A lone phenylalanine, set in a helix beside two leucines and a methionine, marked the binding site on adenylyl-sulfate kinase from a Verrucomicrobiota bacterium. The design directed at it was a minibinder of 67 residues. All structures and effects on binding described here came from computation, and none was measured.

Target sequence: MPIECACGPVDQPENLRTMIYWFTGQPGSGKTTLALALKAVLQKAGHPVVHLDGEFLRGLMANRDFSEAGRTRNVKAGQQLAAKLHAEGIVVVASFVSPYRDLREEFKAKGNVVEIYVHTTELRGREAHFAADFEPPQKDFLDIDTTRASVEACLQQILQAKPVFPVRGVAELVEPIPRLKPKSL

Starting binder sequence: MRNLEVILAVVFVIFVFLPEEEGKKVTKEQVRKAVAYFSKQDGEPFSDEEEEIIEDFIEYLVVFLNQ

Backbone model:
């Protein structure tokens, strides 16, 4: 077992705290499968984590507009919700097509975001739903190719780049849900 | 109850901070859908007591948000 770290003012980088893991990629890329796999690892490590999916949010907002305006509205809502959940001490794993590079870059600039670009050259039957105007990331992202790759192999690439530590290892500095309490009913 | 508390807190945050597009009222059906979504992620069925807590929460949140 690893030796407990000595505590200091800001002892650990943000990769030892709650983060927003933003999975972006075309439909059928494997982004949702990998987001759920990462969520399972984070939960096993003791983190409070939720999966925020683009299609779930579209259903909640009754937004079936796939033009640039409709996609922007959905992505911005997802980004805002992820930021609010993160501020409450919740790890967010998000899976969105999220095709517009400028929106992803603005979001990352606010901090605490890990962008994970998931893509494949395999034909998985979702090509009719592709965002034709998808803009792949150019910097500050994890590049995950799921072509003929197992979920486990892709997940290990993510974990090697962004290690996850058990809450117990830094529990004194991180409160899983310290400020999230229900309002009195 | 531990998983339920987290689910309800997440649903509360989502609806309080969901960007308001039209000034439309939140419905019980929308809140119930969100609770179901996050409940599936945890995989455990709720007890009868927990179901009562969920229904009370849904009614409270809808009233709170639509006032």
């Amino acid at each position: 077992m690893p030796i407990e770290c000595a505590c200091g003012p800001v002892d650990q980088p943000e990769n030892l705290r709650t983060m927003i893991y933003w999975f972006t990629g075309q439909p059928g890329s494997g982004k949702t499968t990998l987001a759920l796999a990462l969520k399972a690892v984070l939960q096993k490590a003791g983190h409070p984590v939720v999966h925020l999916d683009g299609e779930f949010l579209r259903g909640l907002m009754a937004n079936r507009d796939f033009s640039e305006a409709g996609r922007t509205r959905n992505v911005k809502a997802g980004q805002q919700l992820a930021a609010k959940l993160h501020a409450e001490g919740i790890v967010v794993v998000a899976s969105f097509v999220s095709p517009y590079r400028d929106l992803r870059e603005e979001f990352k600039a606010k901090g605490n975001v890990v962008e994970i670009y998931v893509h494949t050259t395999e034909l998985r039957g979702r090509e009719a739903h592709f965002a034709a105007d998808f803009e792949p990331p150019q910097k500050d992202f994890l590049d995950i190719d799921t072509t003929r790759a197992s979920v486990e192999a892709c997940l290990q690439q993510i974990l090697q780049a962004k290690p996850v530590f058990p809450v117990r290892g830094v529990a004194e500095l991180v409160e899983p849900i310290p400020r999230l309490k229900p309002k009195s009913l | 109850m531990r998983n339920l508390e987290v689910i309800l807190a997440v649903v509360f945050v989502i609806f309080v901070f969901l960007p308001e597009e039209e000034g439309k009222k939140v419905t019980k059906e929308q809140v119930r859908k969100a609770v179901a979504y996050f409940s599936k992620q945890d995989g455990e069925p709720f007890s009868d007591e927990e179901e009562e807590i969920i229904e009370d929460f849904i009614e409270y949140l809808v009233v709170f948000l639509n006032q």

That phenylalanine was the target's F56. In the starting model, the binder's first helix and the following loop covered a largely nonpolar patch: binder V10, V13, I14, F15, F17 and L18 lay against target V50, L60, M61, L81, K84 and L85. From the binder's second helix, Y37 and F38 met target F56, while Y37 and Q41 formed hydrogen bonds around target H51. Every swap below was made in the binder, and each mutant was built from and compared with the current lead, initially the starting design.

The mutant carrying V10F, Q30F and Q41N was predicted to be far worse than the current lead. No reliable bound arrangement emerged. Binder V10 had fitted against target V50 and L85, where a phenyl ring may have been too bulky, and the shorter asparagine may not have reached target K39 and H51 as Q41 had. Q30 had only grazed target L60. The separate effects could not be distinguished.

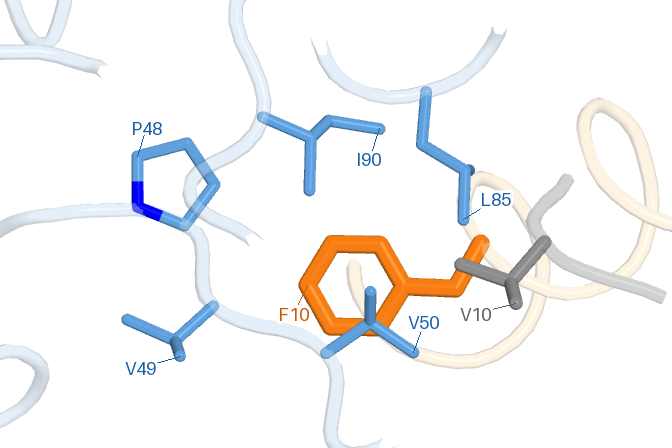
Binder swap V10F near target V50, L85 and I90, with the old side chain in gray, the new one in orange and target residues in blue. Only one of the repeated predictions is pictured each time, with dashes for its possible hydrogen bonds; the text follows the consensus of the predictions, so the two can differ.

With L18N and Q30M, the binder was expected to bind far less readily. Its loop residue L18 had rested on target L60 and M61, whereas asparagine only brushed M61 and A77. Position 30 remained at the fringe of target L60. The binder shifted, and its Y37 lost a hydrogen bond to the backbone of target H51. A polar amide on a greasy patch was the likelier cause, although it was not tested alone.

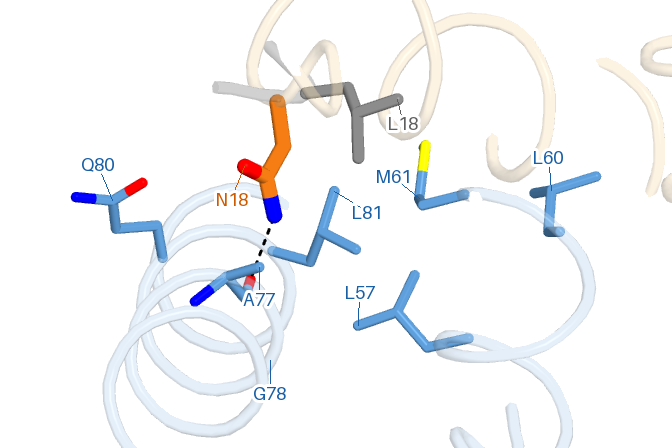
Binder swap L18N near target L60, M61 and A77.

Scoring L18V with E21N suggested poorer binding. Valine kept nonpolar contact, now with target M61 and L81, but no longer covered L60. Binder position 21 was peripheral before and after. In the shifted pose, binder E20 gained a salt bridge with target R73, which did not rescue the mutant. Both replacements of L18 were consistent with a need for leucine's reach as well as its hydrophobicity.

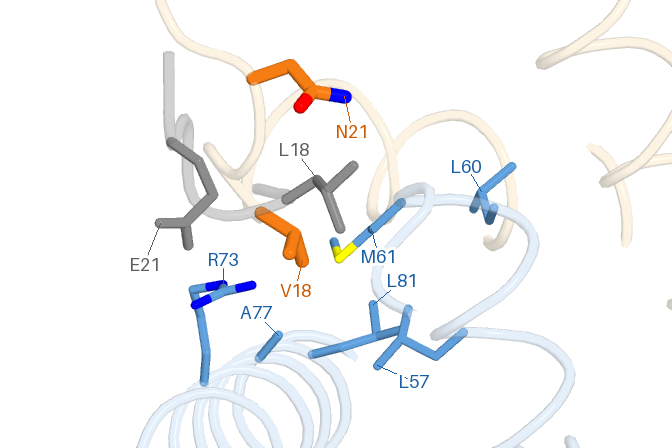
Binder swaps L18V and E21N near target L60, M61, R73 and L81.

Set against the current lead, F17K with F38L came out worse in the prediction. Lysine still lay along target K84, as binder F17 had, but brought like charges together. Leucine scarcely reached target V50 and H51, where binder F38 had been seated on V50 and F56. The pose moved, bringing binder F12 and F57 onto target L180. The loss of either ring could have mattered.

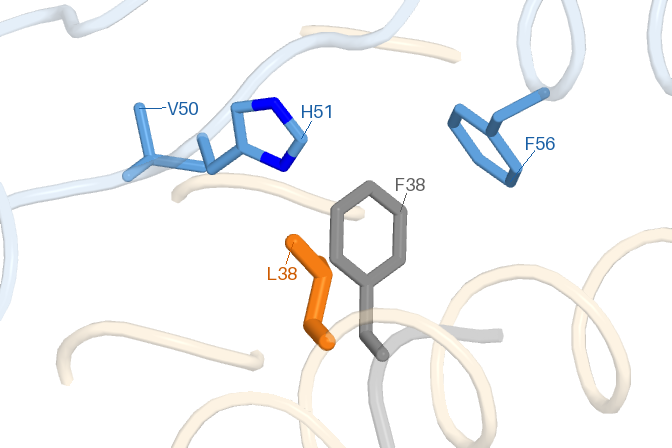
Binder swap F38L near target V50, H51 and F56.

Given I14L, Q30M and A34L, the binder was predicted to engage the target far less readily, and the model could not place it with confidence. Binder I14 had packed against target L81, while Q30 and A34 had just skimmed L60 and F56, respectively. Altered branching at position 14 or added bulk at 34 might have spoiled the fit, but neither was isolated.

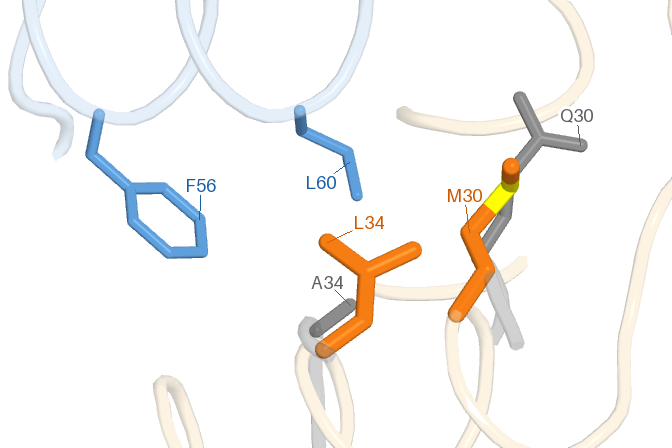
Binder swaps A34L and Q30M near target F56 and L60.

The calculation for V10K, P19Y and F38L pointed to much poorer binding, again without a dependable complex. Lysine would have put a charge where binder V10 met the nonpolar V50 and L85 of the target, and leucine removed the ring that had met target F56. Binder P19 had lain only marginally against target Q80, though replacing a proline could also have changed the loop's shape.

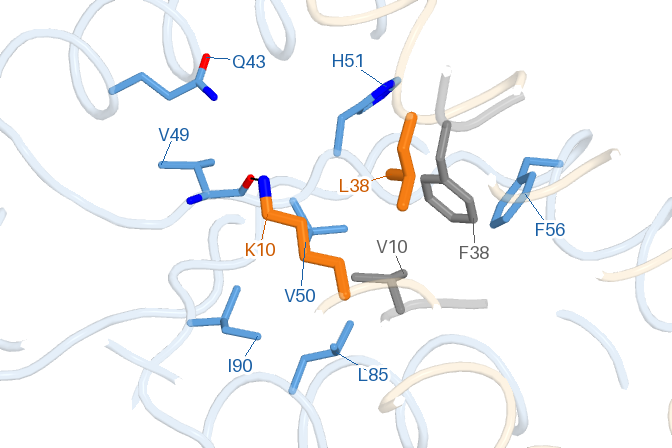
Binder swaps V10K and F38L near target V50, F56 and L85.

The combination of A9G, F38Y and Q41M was computed to be worse than the current lead. Binder position 9 had no persistent contact in either form, although glycine tends to destabilize helices. Y38 stayed on target F56 and hydrogen-bonded to the H51 backbone, but gave up packing on V50, while binder Y37 lost its own bond to that backbone as the pose shifted. Methionine could not reproduce the hydrogen bond of Q41 and only grazed target L36 and K39, suggesting that this position suited a polar tip.

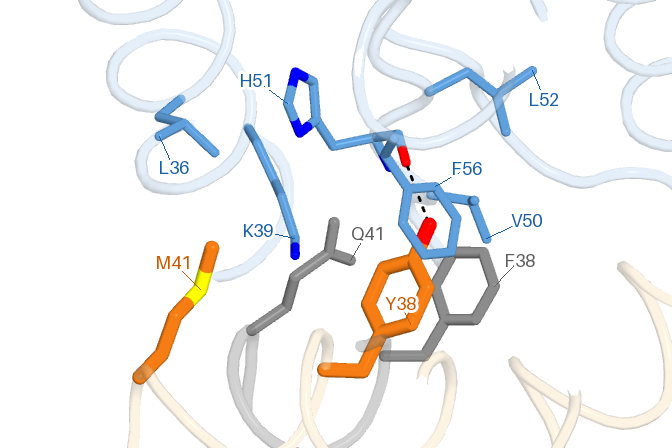
Binder swaps F38Y and Q41M near target K39, V50, H51 and F56.

With Y37H and Q41E, the binder was predicted to bind more readily. H37 kept the packing on target F56 without tyrosine's hydrogen bonds to H51 and D53. E41 formed a salt bridge with target K39, hydrogen-bonded to H51 and lay against L36. The binder also shifted, bringing its L18 onto target L57. Glutamate offered glutamine's length with a charge complementary to the lysine, a plausible source of the gain, though the histidine may have contributed. Both swaps were carried forward in the new lead.

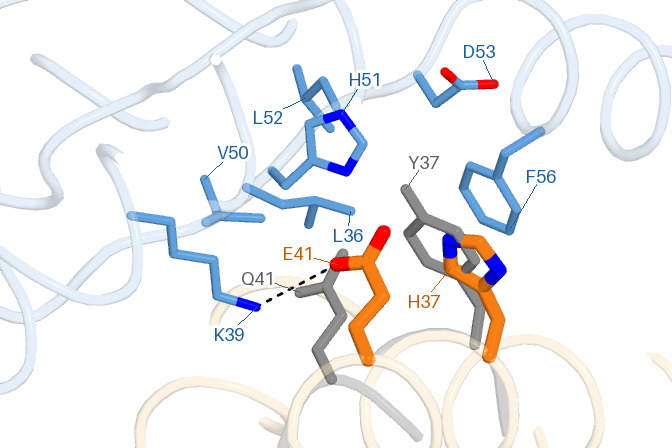
Binder swaps Q41E and Y37H near target K39, H51, D53 and F56.

Scoring V6D indicated weaker binding. Binder V6 had packed on target P48, whereas aspartate left that contact and only brushed V174. In the altered pose, binder P19 reached target A77 but L18 lost L57. A carboxylate was presumably a poor partner for the nonpolar proline ring.

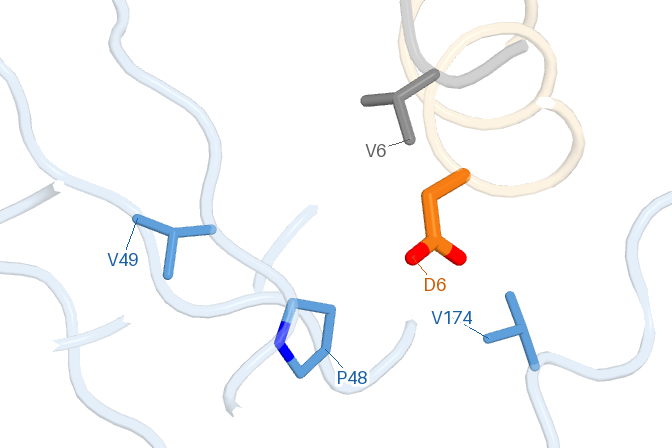
Binder swap V6D near target P48, V49 and V174.

Compared with the current lead, V13Y with H37F was predicted to be far worse, and no trustworthy pose was found. Binder V13 had rested on target L85, and H37 on F56. Since both tyrosine and histidine had been accommodated at position 37, suspicion fell on the broad ring at 13, although phenylalanine's lack of a polar group at 37 could also have mattered.

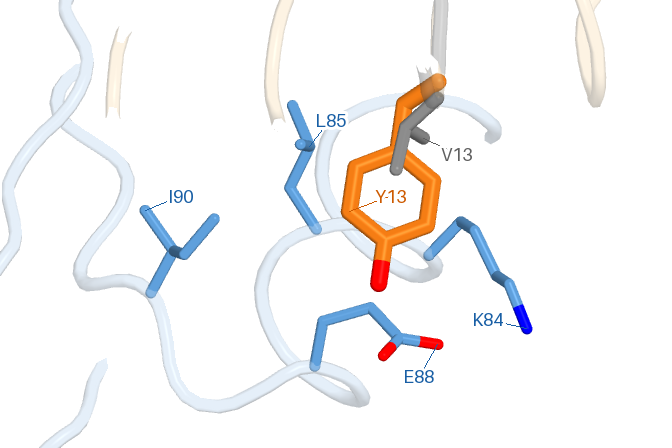
Binder swap V13Y, laid onto the earlier design's pose, near target K84, L85 and E88.

Carrying F17A alone, the binder was expected to bind less readily. Alanine still touched target K84, and its backbone gained a hydrogen bond to Q80 as the pose adjusted. A methyl group, however, could cover much less of the lysine's hydrocarbon stem than a phenyl ring, which probably explained the loss.

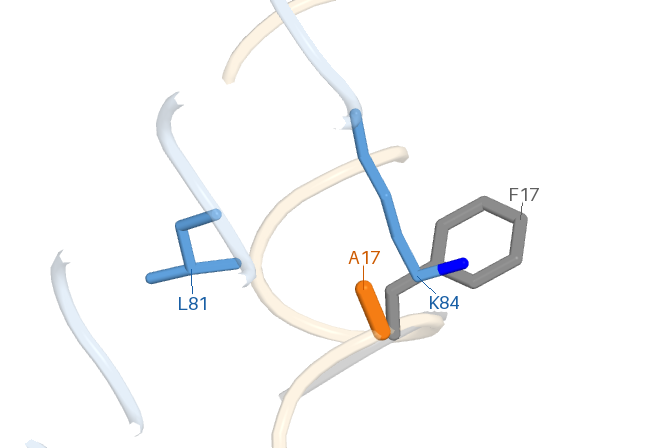
Binder swap F17A near target L81 and K84.

Evaluation of I54A suggested better binding. This position, in the binder's third helix, made no lasting contact with the target as either residue. The pose changed, perhaps through repacking within the binder, but the contacts did not explain the gain. The swap was retained in the current lead.

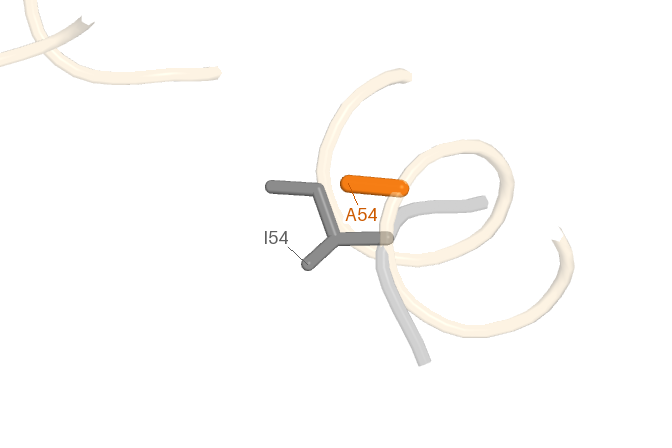
Binder swap I54A, with no target residue close enough to be drawn.

The L4N mutant was predicted to be far worse than the current lead and could not be positioned reliably. Binder L4 had no consistent contact with the target, so the interface offered no direct explanation. Asparagine is polar and a poor helix former, and may have unsettled the first helix.

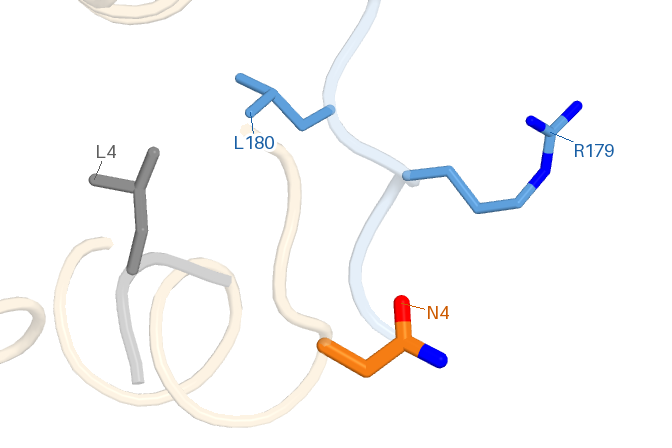
Binder swap L4N, laid onto the earlier design's pose, near target R179 and L180.

With I14V, the binder was modelled as binding less readily. Isoleucine had packed on target L81, but valine, one carbon smaller, only skimmed L60 and L81. Binder L18 also lost L81, although P19 gained target A77. Together with the earlier mutant containing leucine here, this suggested that both the size and the shape of isoleucine mattered.

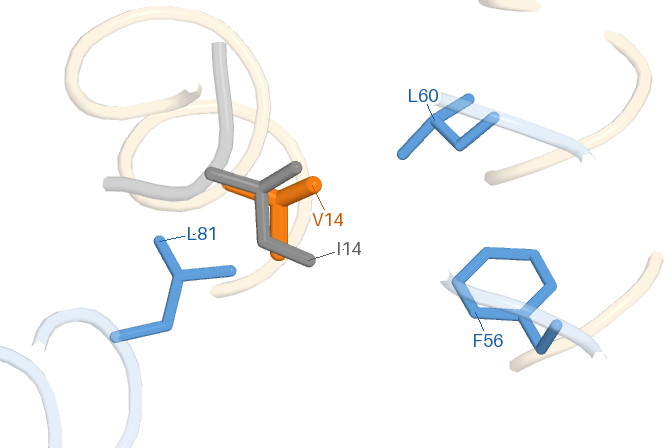
Binder swap I14V near target F56, L60 and L81.

Scoring A9I, V10T and V13K together pointed to improved binding. I9 reached target I90, where alanine had made no sustained contact. T10, close to valine in size and branching, preserved the packing on target V50 and L85. K13 exchanged valine's contacts with target L85 and I177 for packing and a salt bridge with E88. As the pose shifted, binder M1 and V6 also met target I90, and L18 moved from L60 and M61 toward A77. The added nonpolar cover and the charge pair were both plausible contributors, and all three swaps passed into the new lead.

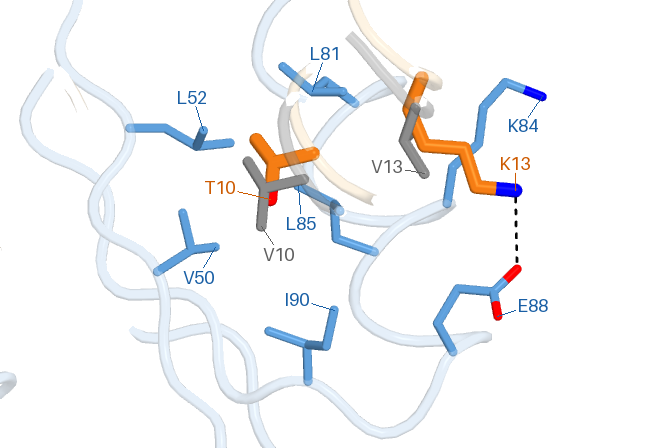
Binder swaps V13K and V10T near target V50, L85 and E88.

Relative to that lead, F17Y with K24M was computed to be worse. Tyrosine kept the contact with target K84, added packing on L85 and E88, and hydrogen-bonded to E88, while binder position 24 stayed clear of the target. The pose shifted, however, pulling binder M1 off target P48 and I90, and V6 off P48. Those losses may have outweighed the local gains, though an indirect effect of K24M could not be excluded.

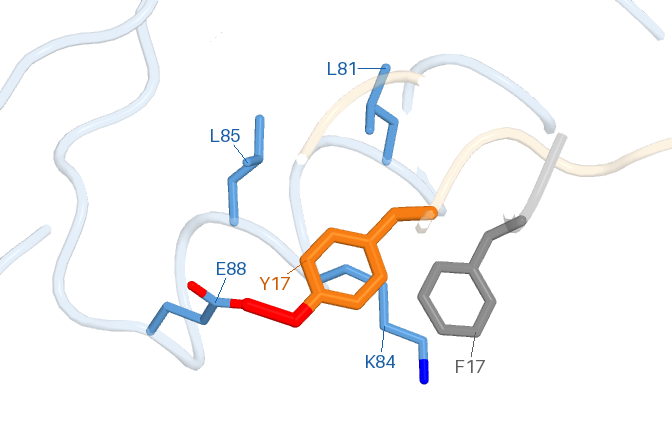
Binder swap F17Y near target K84, L85 and E88.

The best design overall therefore combined A9I, V10T, V13K, Y37H, Q41E and I54A. It had a confidently modelled interface and was predicted to bind far better than the starting design.

Final binder sequence: MRNLEVILITVFKIFVFLPEEEGKKVTKEQVRKAVAHFSKEDGEPFSDEEEEIAEDFIEYLVVFLNQ

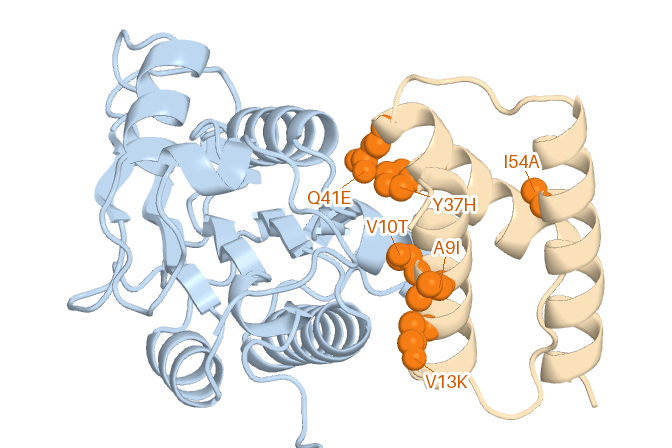
The whole final complex, with the target in pale blue, the binder in pale orange and the side chains that differ from the start as orange spheres.

Taken together, the predictions favored a closely fitted nonpolar center flanked by complementary charges. At the center, they favored binder F38 on target V50, L52 and F56, with H37 also on F56; I14 on target L60 and L81; L18 on target L57, A77 and L81; and F17 along target K84. Binder position 10 suited a small branched residue, valine or threonine, against target V50 and L85, while nonpolar M1, V6 and I9 covered the target's P48 and I90 patch. At the edges, binder K13 paired with target E88, and acidic E41 and D42 faced target K39, with E41 hydrogen-bonding to H51 and D42 forming the final salt bridge.

The predictions disfavored a charge at binder position 6, smaller side chains at 14 and 17, and asparagine at 4, even though that position lay off the interface. Less certainly, because the swaps came in groups, they disfavored rings at 10 and 13, lysine at 10 or 17, shorter residues at 18, replacement of F38, and a short or nonpolar residue at 41.